The target is a NUDIX domain-containing protein from Streptomyces.

Target sequence: MSASVFFTDEHDRPVQLHSVYSPEHPWQWPGGTAETGERPWETAVRETAEETGLVVPGPPRLLAAVFGLPGPGFPSSTVTFVFDGGRLTGEQFASIVLAPEEHDELRALPLEQWRALMPVGDFDRLTAVMEARRSGMAAYVGAWDWDIGPDGPVTHAGEAAQ

Starting minibinder: NKLIKILEIIIKRIEATIKFVEKLEKAKTKEERDKAIDEFADEMKKINPKAKPENLKAYGRENPEKYLALKDKFPFYESYKKSLREIIKKAAQ

Backbone model:
């Protein structure tokens, strides 16, 4: 089980972190895998603090549950809970302290500018989360693929799907 | 409290980053630059056992300008460090 936190800036632009180690999913929300005994919100708060230095206030507000498809790169089914982190002030955004071993850059861009920077599945997920915040209804994202990157299917250990 | 320990790590990361960027600015040779990068990577490992110093060393050698650009954030880092210390202090009551 994994959990993530969705932020925007004050202008409702999605905030994402650039991964130094994931060419398949280069722009990410703060988040990660649960530790033993953690509930999803506990994972979300811990991972966000570790990766950004931000302390996300409660109560938990769920935006999406994302089902990850099993495949060669990730052989098990996964579920990720995405929580609402709200709108960051300019001062909060400027104060983000990245974990340099995981992320090297953050951006807040208008939604449509993200389309060219990520796989179609990532963009669809981002759109679903934005709509969930707007509507107040959590999304179910039934098909997420760990092995599809910006340039199409990616195999681990140098195997390419051509 | 796991969160308090993480906030302490963030404070130490801020402090180490400021020191590192200041050394990186003053470096006049590749050797001085690479030494500053290696010291920063080793410090990150001391602060957080999950850190991977070899990856940080490689990244820093390829992208030193990204670390130098952090200097513009230092006033915000100092202010935020103060706020984190208040949170930690309040939680100890």
């Amino acid at each position: 089980m994994s959990a993530s936190v969705f932020f925007t800036d004050e202008h409702d632009r999605p905030v994402q972190l650039h991964s130094v180690y994931s060419p398949e999913h280069p722009w990410q929300w703060p988040g990660g895998t649960a530790e033993t005994g953690e509930r999803p919100w506990e994972t979300a708060v811990r991972e966000t603090a570790e990766e950004t230095g931000l302390v996300v206030p409660g109560p938990p507000r769920l935006l999406a549950a994302v089902f990850g498809l099993p495949g060669p790169g990730f052989p098990s089914s996964t579920v990720t809970f995405v929580f609402d982190g709200g709108r960051l002030t300019g001062e909060q955004f400027a104060s983000i302290v990245l974990a340099p071993e995981e992320h090297d850059e953050l951006r807040a861009l208008p939604l449509e500018q993200w389309r060219a920077l990520m796989p179609v599945g990532d963009f669809d997920r981002l759109t679903a989360v934005m709509e969930a915040r707007r509507s107040g209804m959590a999304a179910y994202v039934g098909a997420w693929d760990w092995d599809i990157g910006p340039d199409g299917p990616v195999t681990h250990a140098g195997e390419a799907a051509q | 409290n796991k969160l308090i320990k993480i906030l302490e790590i963030i404070i130490k990361r801020i402090e180490a980053t400021i020191k590192f960027v200041e050394k990186l600015e003053k470096a006049k040779t590749k050797e001085e630059r690479d030494k500053a990068i290696d010291e920063f990577a080793d410090e990150m490992k001391k602060i957080n056992p999950k850190a991977k110093p070899e990856n940080l060393k490689a990244y820093g050698r390829e992208n030193p300008e990204k670390y130098l650009a952090l200097k513009d954030k230092f006033p915000f880092y100092e202010s935020y460090k103060k706020s984190l210390r208040e949170i930690i202090k309040k939680a100890a009551q």

The structures and binding effects described here may be plausible, but all are computed, not measured.

The first candidate, Y77R in the binder's helix 4, ranks lower than the starting design, which stays as the baseline. The tyrosine rests against the target's V97, while the arginine version cannot be placed reliably on the target. A flexible, charged side chain is probably a poor substitute for an aromatic ring beside a nonpolar valine.

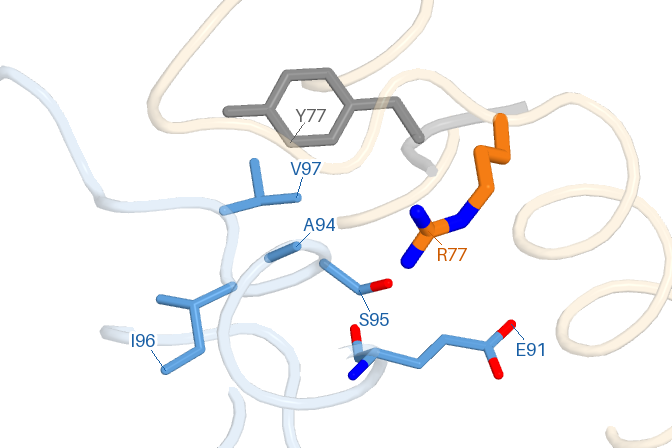
Y77R overlaid on the baseline pose, with the old side chain in gray, the new one in orange, and target residues including A94, S95 and V97 in blue. The close-ups each come from a single predicted structure, whose polar contacts are dashed; the text follows the consensus of the predictions, so the two can differ.

K66R, also in helix 4, is predicted to be harmless, ranking about level with the baseline. The lysine forms a salt bridge with the target's D104, and arginine reaches both D104 and E105. The binder also shifts: its R13 gains a salt bridge to target E101, while its K50 loses one to target E35. Such gains and losses may cancel out, and K66 stays.

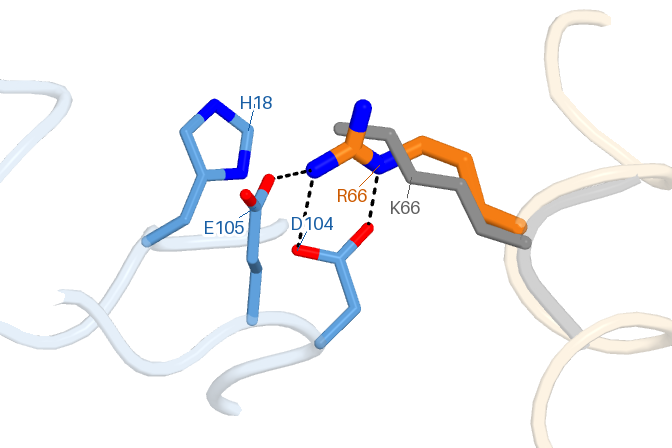
K66R near target H18, D104 and E105, with the old binder overlaid on the new pose.

In helix 1, R13M is predicted to be very harmful. The arginine hydrogen-bonds to the backbone of the target's E50 and lies against V97 and A99. Methionine offers a long nonpolar side chain but cannot donate that hydrogen bond, which may be why no dependable binding arrangement emerges.

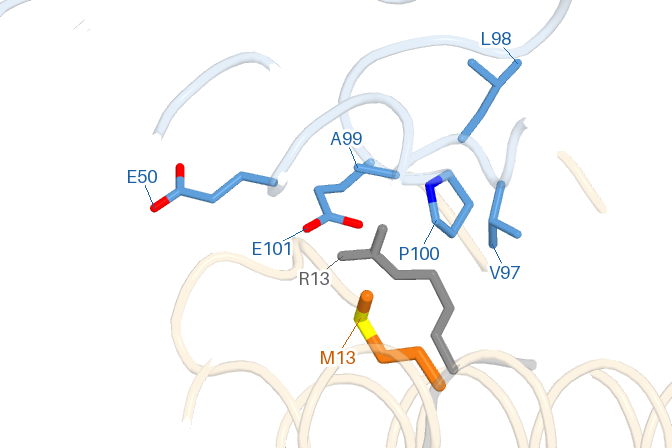
R13M overlaid on the baseline pose, beside target E50 and V97 through E101.

With F76Y in helix 4, predicted binding is much stronger, and this candidate becomes the baseline. Both rings sit against the target's A94, and the added hydroxyl has no evident hydrogen-bond partner on the target. Elsewhere, the binder's I10 gains contact with target V97. A more polar ring may suit this spot, but the contacts do not explain so large an improvement.

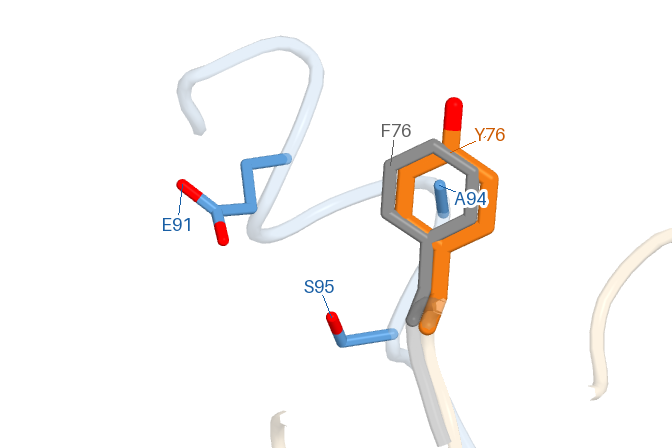
F76Y beside target E91, A94 and S95.

L7I+Y80R, spanning helices 1 and 4, ranks far lower and is dropped. The leucine touches the target's V55, a contact that isoleucine, branching closer to the backbone, fails to hold. At binder position 80, arginine preserves the hydrogen bond to the backbone of target G53, but trades the ring's packing against G53 and S95 for contact with V97. Poorer fit along this target loop is a plausible cause, though neither mutation can be blamed alone.

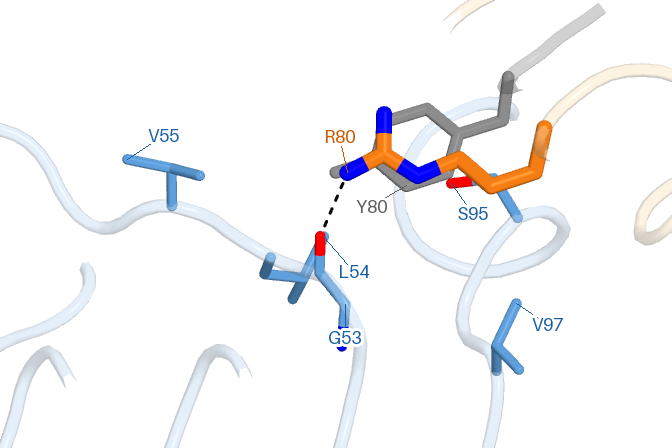
Y80R among target G53, L54, V55, S95 and V97.

M44I in helix 2 makes predicted binding much weaker. In the baseline, methionine reaches the ring of the target's P100; with isoleucine, the binder's placement becomes uncertain. Both residues are hydrophobic, so the likely difference is shape, with a long, unbranched chain fitting where a shorter, branched one cannot.

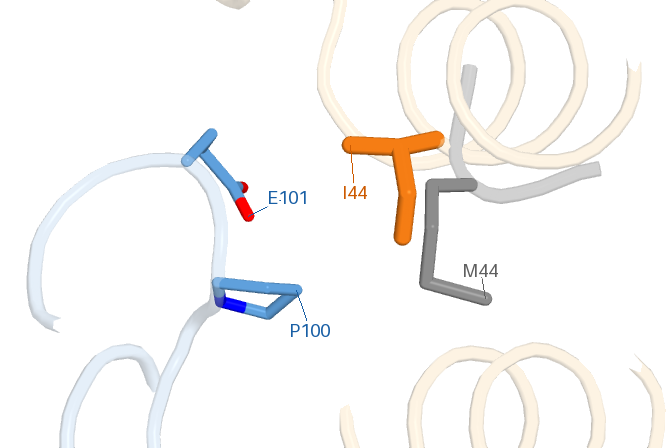
M44I next to target P100 and E101.

Back in helix 4, Y77F is predicted to be very harmful. Phenylalanine still meets the target's V97, just as tyrosine does. The differences appear elsewhere, as binder L7 loses target V55 and binder N55 picks up target Y21. Since the mutation removes only a hydroxyl, that group seems to matter, although these contacts do not show why.

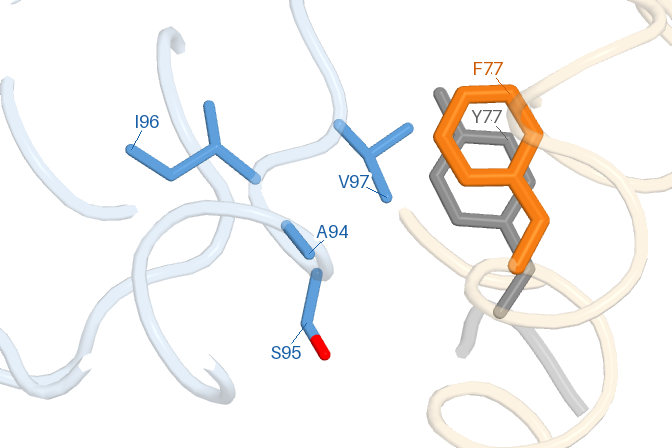
Y77F alongside target A94 through V97.

N55R in helix 3 ranks higher and joins F76Y in the baseline. The asparagine has no lasting contact with the target. Arginine stretches to the target's V20, Y21 and E101, hydrogen-bonds to the E101 backbone and forms a salt bridge with E159. Its length and positive charge appear well matched to this acidic patch. The binder's K52 also engages target E101 and E102, and its K73 gains a hydrogen bond to the backbone of target A94.

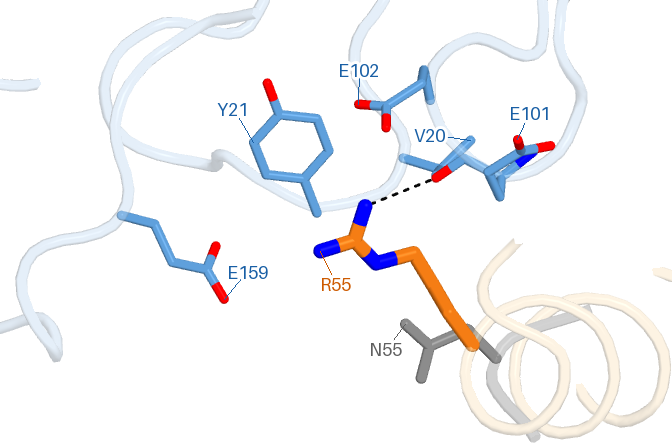
N55R with target V20, Y21, E101, E102 and E159.

At the same position, R55D ranks far lower, so arginine stays. The short aspartate holds none of the arginine's contacts, and its negative charge is probably unwelcome near the target's glutamates. Packing also rearranges farther away, where the binder's I10 and R13 both lose touch with target V97.

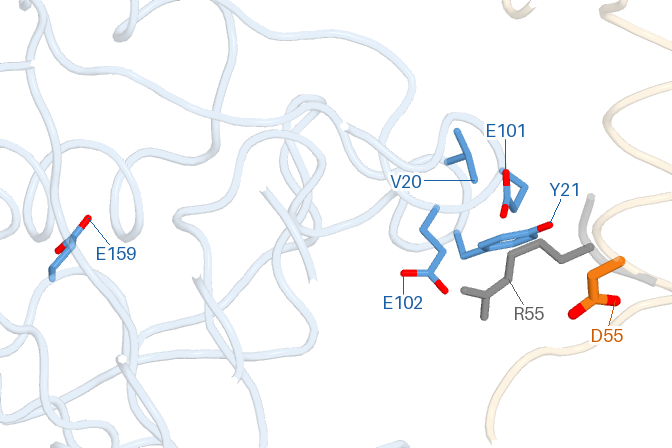
R55D with target V20, Y21, E101, E102 and E159.

Predicted binding is much weaker for K52R+L56M. In the baseline, the binder's loop residue K52 leans on target E101 and pairs with E102, while its L56 in helix 3 covers target P100 and E101. The replacements conserve charge and hydrophobicity, respectively, yet the candidate has no trustworthy docked structure. Side-chain shape may matter here, but the two effects cannot be separated.

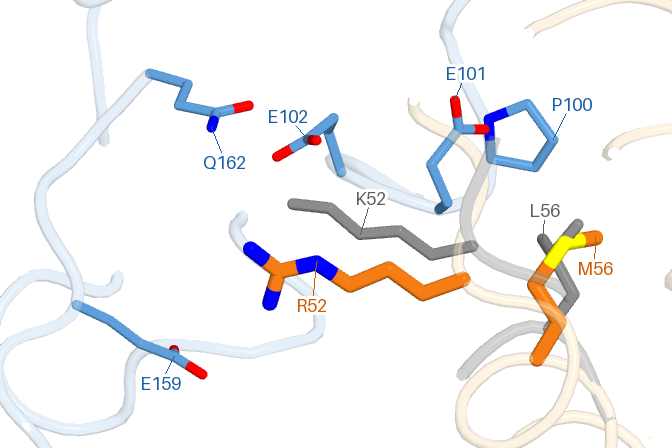
K52R+L56M overlaid on the baseline pose, near target P100, E101, E102, E159 and Q162.

K73R+S79K in helix 4 is predicted to be helpful, and both mutations enter the baseline. Where K73 hydrogen-bonds to the backbone of target A94, arginine bonds to the backbones of F93 and A94 and also nestles against A94. The binder's S79 has no stable partner, whereas the longer lysine forms a salt bridge with target E91. Binder Y77 additionally gains contact with target S95 and a hydrogen bond to the I96 backbone. Either mutation, or both, could account for the improvement.

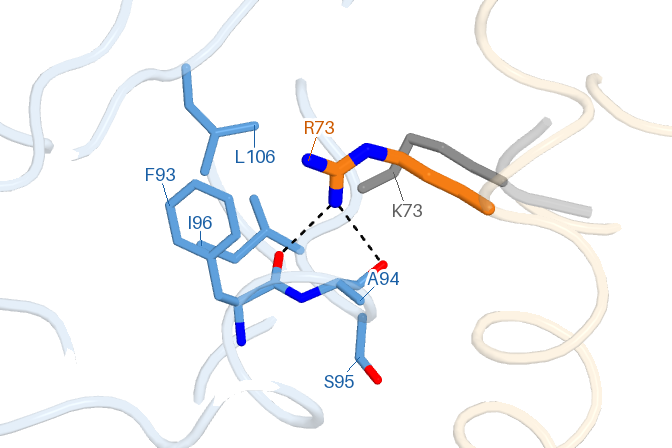
K73R beside target F93 through I96 and L106.

T17V+R73K ranks far lower and is set aside. Binder position 17, in helix 1, makes no consistent target contact as either threonine or valine. Returning position 73 to lysine gives up the hydrogen bonds to the target's F93 and A94 backbones. That fits a useful role for arginine's broad hydrogen-bonding tip, but T17V could also disturb the binder itself.

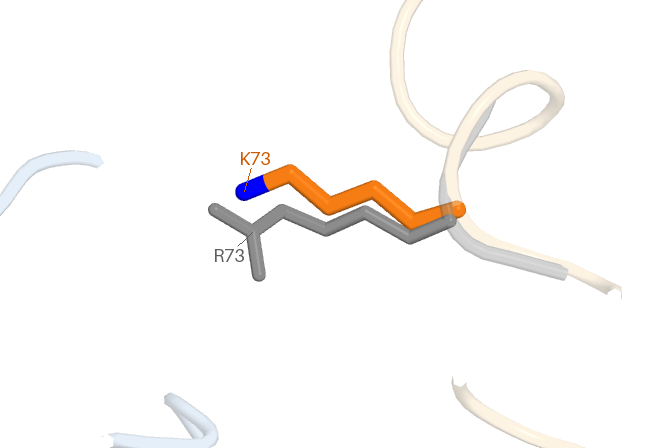
R73K with the old binder overlaid on the new pose and no target residue close enough to draw.

The pair K52L+Y59F is predicted to be very harmful. Leucine removes a positive charge from the binder's loop and only grazes target E101, which the lysine rests on. In helix 3, phenylalanine stays against target D104 but lacks the hydroxyl that hydrogen-bonds to it, and its packing moves from target V20 to P100. Both mutations strip polar groups from beside acidic residues, so either could be costly.

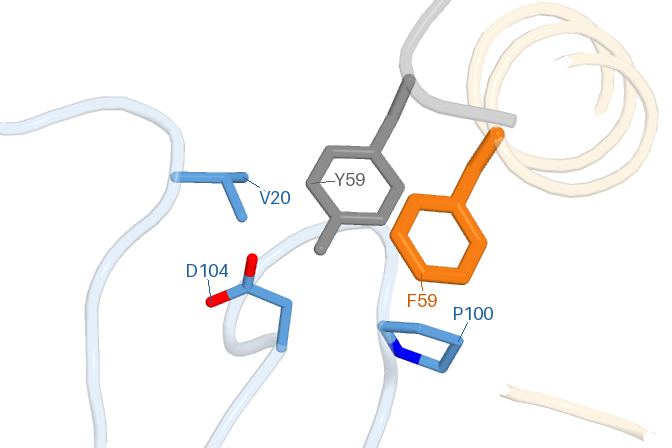
Y59F near target V20, P100 and D104.

With R13N+R55S, predicted binding is much weaker. By now the binder's R13 hydrogen-bonds to the backbones of target E50 and V97 and runs along V97, L98 and A99; asparagine manages only a bond to the L98 backbone. Serine at binder position 55 loses the hold on target Y21 and E101. Both replacements look too short, consistent with earlier results at these positions, though their shares of the loss are unknown.

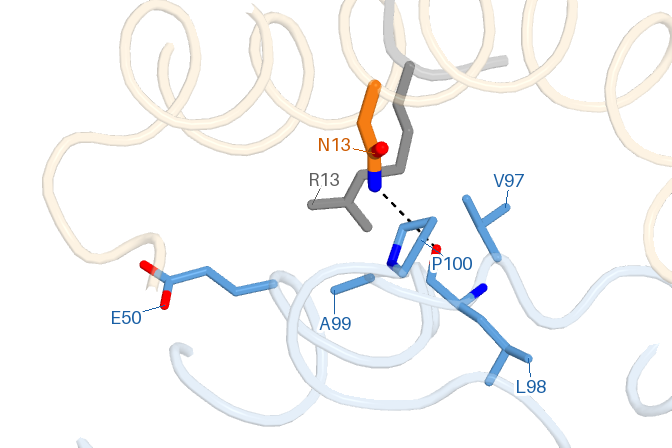
R13N beside target E50 and V97 through P100.

L7V in helix 1 ranks lower, leaving the baseline unchanged. Valine is a carbon shorter than leucine and only brushes the target's V55, while the binder's K2 loses its salt bridges to target E35 and E38. New contacts from helices 3 and 4 apparently do not compensate. As with the isoleucine tried earlier, branching near the backbone seems to leave V55 poorly covered.

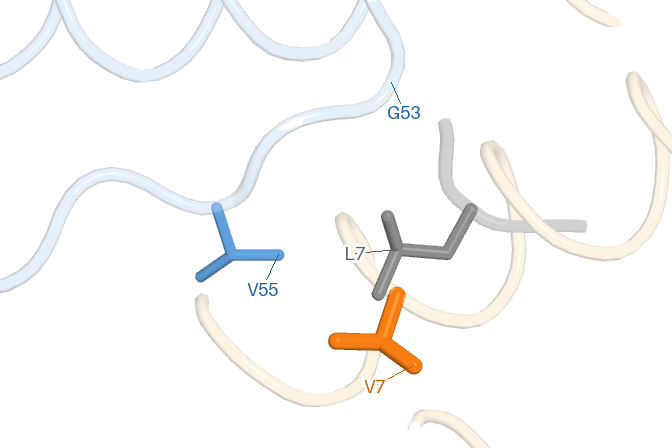
L7V next to target G53 and V55.

The best design overall carries N55R+K73R+F76Y+S79K. It ranks far higher than the start, and its interface is predicted with confidence.

Final sequence: NKLIKILEIIIKRIEATIKFVEKLEKAKTKEERDKAIDEFADEMKKINPKAKPERLKAYGRENPEKYLALKDRFPYYEKYKKSLREIIKKAAQ

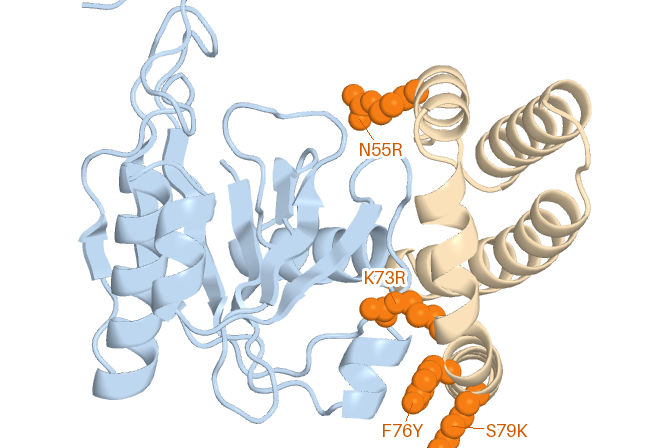
The final complex, with the target in pale blue, the binder in pale orange and the side chains that differ from the start as orange spheres.

For this target, the predictions favor a binder that covers small nonpolar patches with closely fitting side chains. Binder L7 meets target V55; binder I10, I14 and Y77 gather around target V97; and binder F40, M44 and L56 surround target P100. Leucine at 7 and methionine at 44 outrank their shorter substitutes.

Around that packing, the predictions favor long, positive side chains that reach backbone oxygens or acidic groups: arginine at binder positions 13, 55 and 73, and lysine at 79 opposite target E91, although the last two arrived together. Binder position 66 accepts lysine or arginine. Tyrosine is strongly preferred to phenylalanine at binder positions 76 and 77. The tyrosines at 59 and 80, changed only in paired mutations, combine packing with hydrogen bonds to target D104 and the G53 backbone, respectively.

The changes predicted to weaken binding, and so the ones to avoid, include an acid at binder position 55, arginine at 77 and the loss of arginine at 13. Conservative swaps deserve caution too, since a missing hydroxyl or a differently branched chain can carry a large predicted cost.